The starting design is a 124-residue nanobody (VHH) that sits against an acidic helix and the neighbouring loops of ribonuclease T1, a fungal RNA-cleaving enzyme.

Target sequence: MLGSKVLPAVFLAALSVLQVSAEDCVATCGSVCYWQEDIDEAVAAGYKLHQEGQTVGSNDYPHQYNNYEGFDFPGAAPYYEWPILSSYDAYDGGSPGADRVVFNDGGDFQAAITHTGASGNNFVACT

Starting nanobody: QVQLVESGGGLVQPGGSLRLSCAASGFTFLFYAMNWVRQPPGKGLEWVSGIKAFTGRKVYADSVEGRFTIIRDNDKKMVYLQMTSLKTEDTAVYYCAKDLGRRRTRGEIAVDHEGQGTQVTVSS

Computed backbone of the complex, before any changes:
């Protein structure tokens, strides 16, 4: 059974849910829905490596993103890109997939961007 | 050679407490969310709890929320499950698991369980 649930009620909800609760997508890259927690975890991972001066993967993530596409980011440059995976697992140096989070030097999220729907190696903004 | 070694299970009466431990090796522990899953007698695996690698966010199945606490110790590469107010329904073999993604809802669990698990039996 399943109960009902959900509520963002007071935590501890004293209540059930069936463990399944869908949040709104804060970014959709192609058909992939990312929740706020997905974005937060990806930015935290990329920023931690950035602060430590470390990279992973053959393309050395995180690395500077120059914004040649001209996205209107809320915070100041420089910007860095880090993979966010459609599997929702943390990127650990394997295939980076199509989707990225962009953060700046203060670790502030700027946008999710994706190769899905873009030509060549370009990006479009996730919606 | 990922290794996950669970321990701390045992026989306890309803209302009792236990703390399970998981020692991890063979992978870069800091990068991966860690989880507890369990297999009740005659049933499939159920997800119990998870803890994120970078934000540290803890999440719990409804059936255990408020009674169980997941803890990770990155320096020791350990994950713990502190269980209190145990019920007979908590009887199961408990496994720790690396990385399950957030699509860990029922029927979506894919686990890397290299350990043998630890038996928890709650019985009067």

All structures and binding outcomes here are predictions, with no measurements behind them. Residues are numbered sequentially along each chain, not by an antibody scheme, and every swap is in the nanobody.

Nanobody K52 and R57 form salt bridges with target E37. The backbone of nanobody A53, F54 and T55 hydrogen-bonds to target E41, as does the T55 side chain, while the F54 ring lies along target E41, A44, A45 and K48. Nanobody F31 and Y32 meet target D92, and nanobody D99 sits close to the like charge of target D89. Nanobody R102 pairs with target D38 and also contacts target C33, W35 and Y88. Each mutant is built from and compared with the best design so far, the incumbent.

Mutant 1 combines F31K, Y32H, K52N and R106T, and the modelled interaction gets much weaker. The swaps replace both aromatic residues at target D92 and a lysine paired with target E37. The mutant cannot be placed reliably, so its new contacts are unknown.

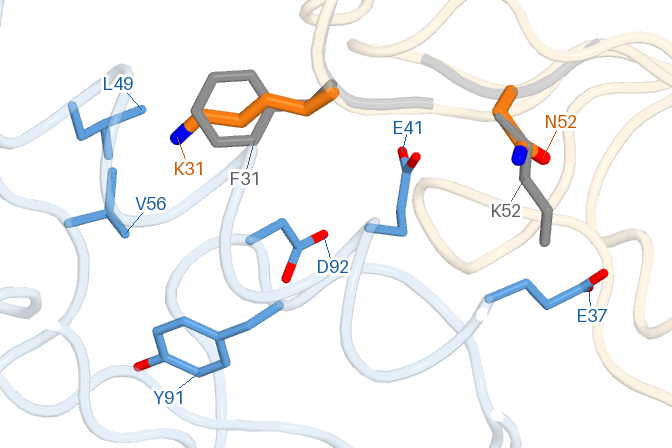
F31K and K52N laid onto the earlier pose near target E37, E41 and D92, with old side chains gray, new ones orange and target residues blue. The close-ups each come from a single predicted structure, whose polar contacts are dashed; the text follows the consensus of the predictions, so the two can differ.

Mutant 2, with K52R, R57Y, L100I and G107N, is expected to enhance affinity and becomes the incumbent. In a shifted pose, R52 forms salt bridges with both target E37 and D38, where lysine paired only with E37, and hydrogen-bonds to the backbone of target Y88. Y57 trades a salt bridge for packing against target E37, while I100 and N107 add no contact. Arginine's broad charged group plausibly suits two adjacent acids, though no single swap can be credited.

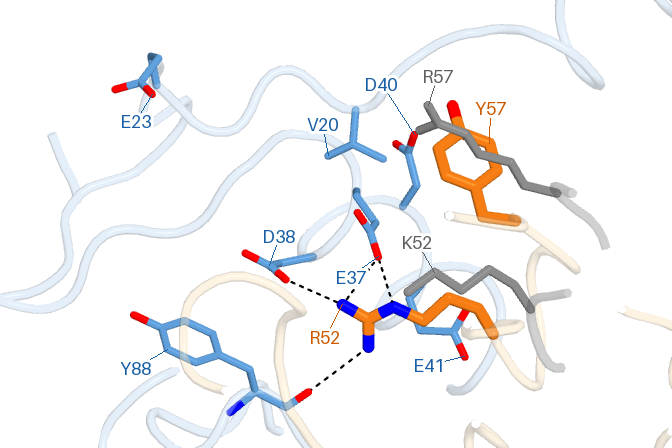
K52R and R57Y beside target E37, D38, D40, E41 and Y88.

Mutant 3 pairs R52L with R104N and is predicted to be deleterious. The pose moves, and leucine still rests on target E41 but cannot form the salt bridges. N104 loses the arginine's contacts with target W35 and the backbone of target A22. Either loss could be responsible.

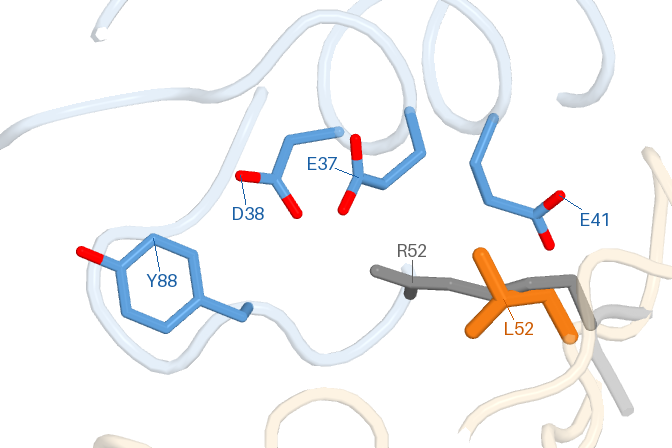
R52L among target E37, D38, E41 and Y88.

Mutant 4 carries R104L alone, which is expected to reduce affinity sharply. With the arginine gone from target A22 and W35, no dependable binding pose emerges. A hydrophobic side chain may suit this loop position poorly, or the positive charge may matter near so acidic a surface.

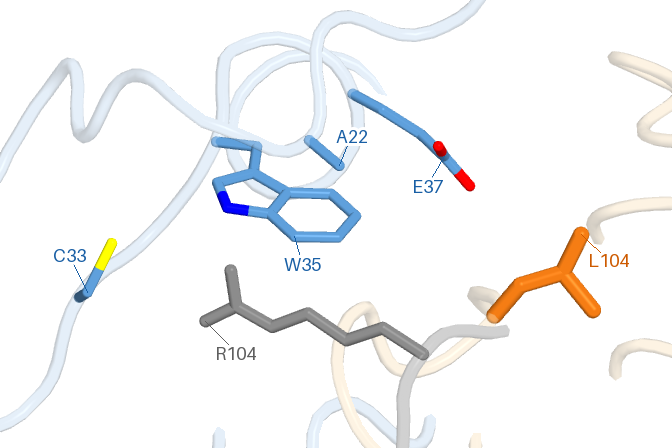
R104L laid onto the earlier pose near target A22, C33, W35 and E37.

With L30M and D112K in mutant 5, the modelled interaction gets stronger, and both swaps are carried forward. M30 reaches target K48, where leucine had no lasting contact. Position 112 stays off the target, but turning an acid into a base may improve the overall attraction. The two effects cannot be separated.

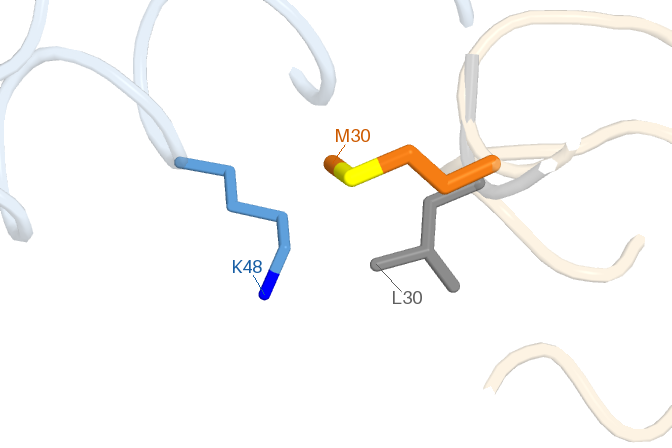
L30M next to target K48.

Mutant 6 brings R52Q, F54M, T55K and R104F, a set predicted to be strongly deleterious. It removes the charge facing target E37 and D38, the ring along the helix and the hydroxyl bonded to target E41. Its placement is uncertain, plausibly because so much of the helix contact changes at once.

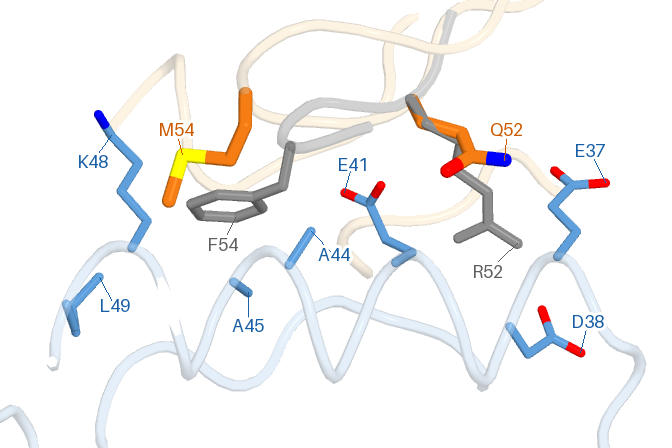
F54M and R52Q laid onto the earlier pose along target E37, D38, E41, A44, A45 and K48.

Mutant 7 has R52K, R102L, T105S and N107G, and is expected to reduce affinity. The nanobody shifts, K52 keeps only the packing on target E41, and L102 loses the arginine's hold on target Y88. Nanobody R103 picks up a salt bridge to target D38, apparently too little to compensate.

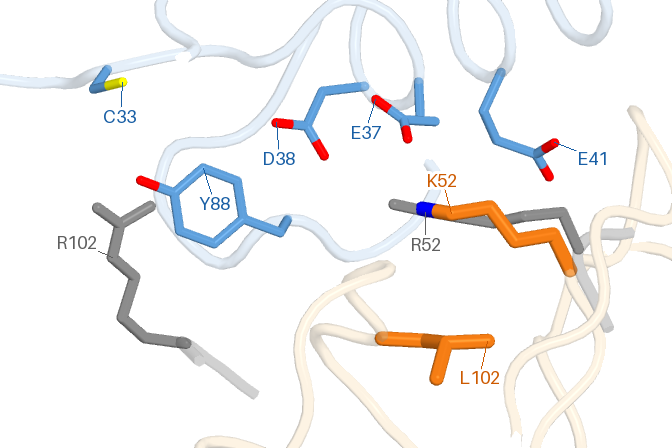
R52K and R102L with target E37, D38, E41 and Y88.

In mutant 8, Y32N, D99Y, R102L and R103Y are together predicted to be neutral, so the incumbent stands. N32 lets go of target D92, and L102 keeps the packing on target Y88 without the hydrogen bond. In return, Y99 removes the like charge beside target D89, and the altered pose brings nanobody R52 to the backbone of target Y88 and F54 onto target A90. Gains and losses may cancel.

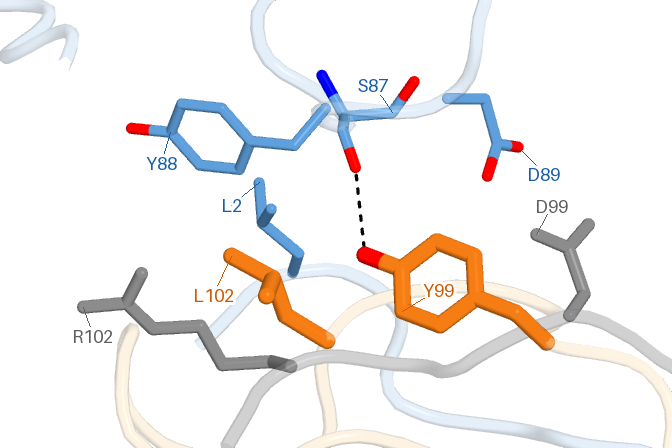
R102L and D99Y near target S87, Y88 and D89, with the old nanobody laid onto the new pose.

Mutant 9 makes the swaps A53S, F54Y, R102N and R103Q, and the modelled interaction weakens. S53 adds a hydrogen bond to target E41, and Y54 extends to target A90. As the pose changes, however, N102 leaves target Y88, and nanobody F31 and Y32 come away from target V56 and D92, respectively. These losses seem to outweigh the additions.

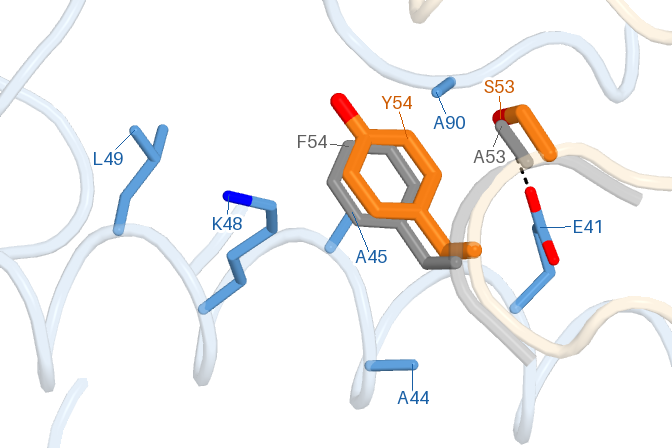
F54Y and A53S against target E41, A44, A45, K48 and A90.

Reduced affinity is expected for mutant 10, which has R52K and R102N. Lysine again makes neither of the arginine's salt bridges, and N102 gives up target Y88. The shifted pose pairs nanobody R103 with target D38 and separates nanobody D99 from target D89, without making up the difference. Positive charge alone appears insufficient at position 52.

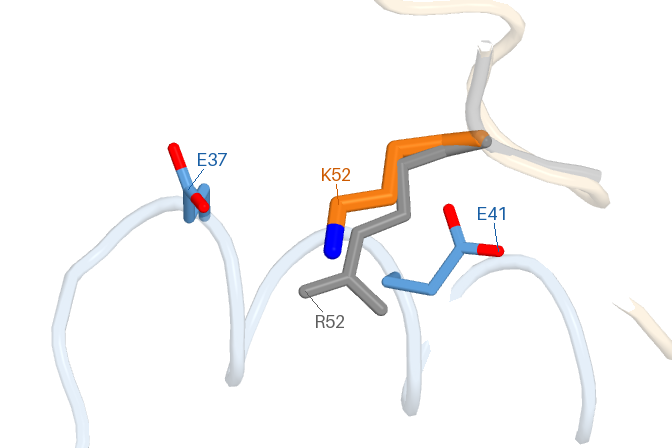
R52K beside target E37 and E41, with the old nanobody laid onto the new pose.

Mutant 11, the single swap I109V, leaves the modelled interaction about the same and is not kept. Neither side chain holds a contact with the target. Nanobody R104 gains packing and a hydrogen bond at target Y88, to no evident benefit.

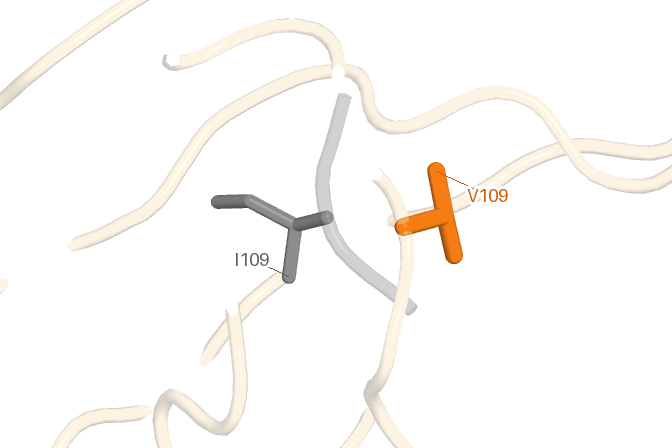
I109V, with no target residue close enough to be drawn.

R52N and R102W make mutant 12, which is predicted to be highly deleterious. No trustworthy pose is found. Asparagine is probably too short and too neutral to replace arginine at target E37 and D38, and tryptophan may fit badly where R102 met target Y88.

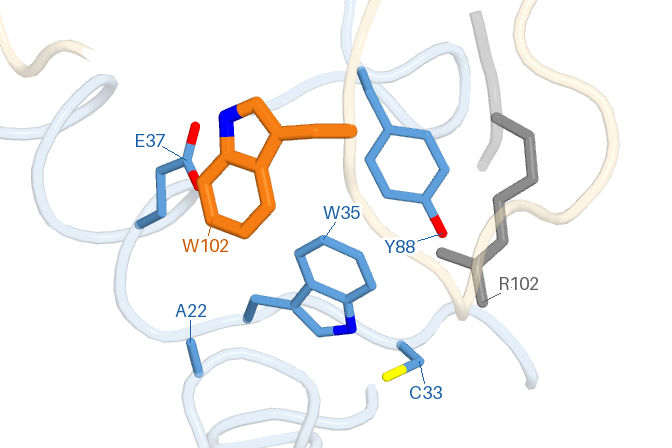
R102W laid onto the earlier pose near target C33, W35, E37 and Y88.

Mutant 13 introduces R103N and T105N with little change in expected affinity, and the incumbent stays. The old side chains only graze target W35 and E23, and the new ones make no stable contact, so there seems little to lose here in this design.

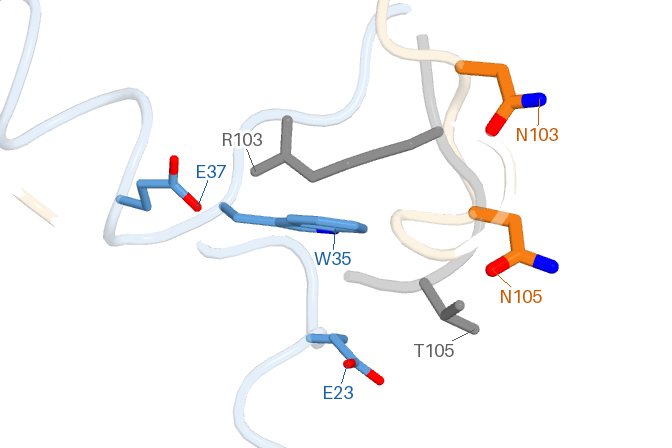
R103N and T105N near target E23, W35 and E37.

Mutant 14 combines M30L, R52K, Y57R and R102I, and the modelled interaction becomes far weaker. L30 loses target K48, K52 loses the salt bridges, and I102 loses target Y88. In the rearranged complex, nanobody R57 pairs with target E37 and nanobody R103 with target D38. Giving these acids other partners does not rescue the prediction.

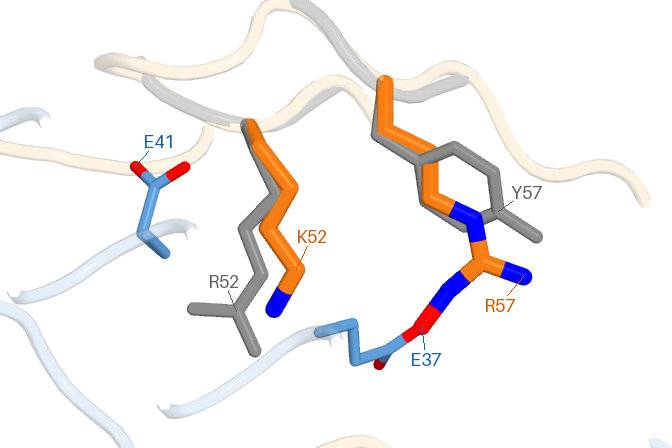
R52K and Y57R beside target E37 and E41, with the old nanobody laid onto the new pose.

In mutant 15, Y57K and D99Q are expected to reduce affinity greatly. K57 only brushes target E37, on which the ring had rested. Q99 removes the like charge at target D89 but also most of the contact, and the pose shifts, parting nanobody R52 from target D38. Any relief of repulsion appears to be outweighed.

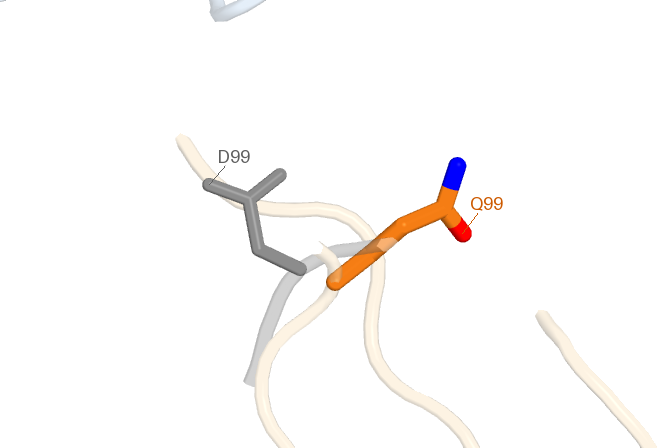
D99Q with the old nanobody laid onto the new pose and no target residue close enough to be drawn.

Mutant 16 is Y32N by itself; it is predicted to be beneficial and becomes the incumbent. N32 drops the tyrosine's hydrogen bond and packing at target D92, so its own contacts do not explain the gain. Elsewhere, nanobody F54 reaches target A90, I100 settles on target Y88 and R103 pairs with target D38, while F31 and R102 lose some packing. The smaller side chain may let the loops seat better. The same swap was in mutant 8, where its companions may have masked the benefit.

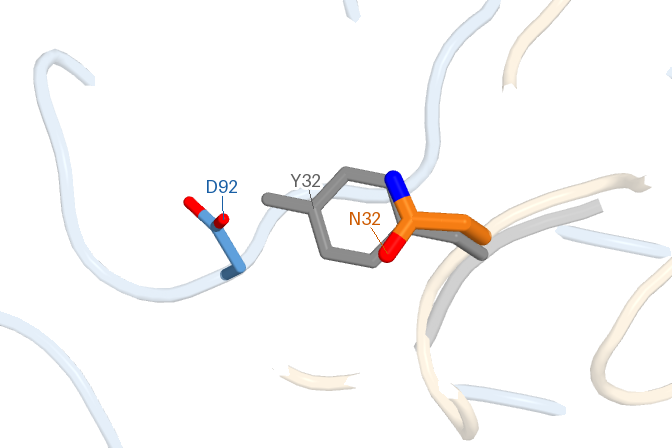
Y32N near target D92.

Mutant 17 carries Y57K, K58T, I100S and N107G, and the modelled interaction gets much weaker. K57 gains a salt bridge to target E37 but loses the tyrosine's contacts with target D40, and in the shifted pose nanobody R52 loses target E37. S100 gives up packing on target Y88 and a backbone hydrogen bond to target D89. The new lysine may compete with R52 for the same acid, though the other swaps could also be responsible.

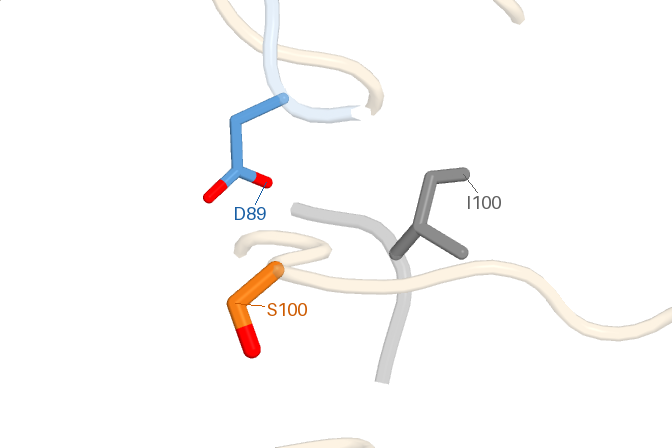
I100S beside target D89, with the old nanobody laid onto the new pose.

The best design overall is mutant 16, which differs from the start by L30M, Y32N, K52R, R57Y, L100I, G107N and D112K. Its modelled interaction is far stronger than the starting one, and its interface is predicted with confidence.

Final nanobody: QVQLVESGGGLVQPGGSLRLSCAASGFTFMFNAMNWVRQPPGKGLEWVSGIRAFTGYKVYADSVEGRFTIIRDNDKKMVYLQMTSLKTEDTAVYYCAKDIGRRRTRNEIAVKHEGQGTQVTVSS

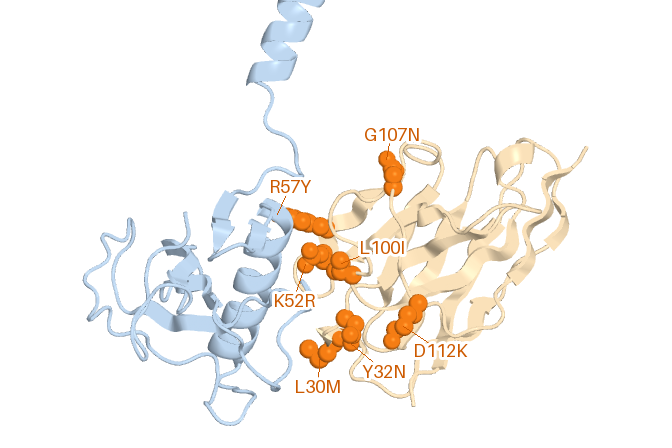
The whole final complex, with the target pale blue, the nanobody pale orange and the side chains that differ from the start as orange spheres.

The predictions favor a binder anchored on the target's acidic helix. Position 52 is best served by an arginine spanning target E37 and D38: every mutant that replaces it fares worse, even with lysine, although it never changes alone. Nanobody A53, F54 and T55 supply hydrogen bonds around target E41 and an aromatic ring over target A44 and A45. At position 57, tyrosine against target E37 and D40 is favored over lysine or arginine, again judging from combined swaps.

Around this core, the favored design rests nanobody F31 on target Y91 and D92 and hydrophobic I100 on target Y88, and prefers asparagine to tyrosine at position 32. Its long loop stays rich in arginine, with R103 pairing with target D38, R106 with target E37, and both lying against target W35. The predictions argue against leucine in place of nanobody R104, and no mutant that replaces R102 improves. They also discourage adding a salt bridge or removing a repulsion at the cost of R52's hold on both acids.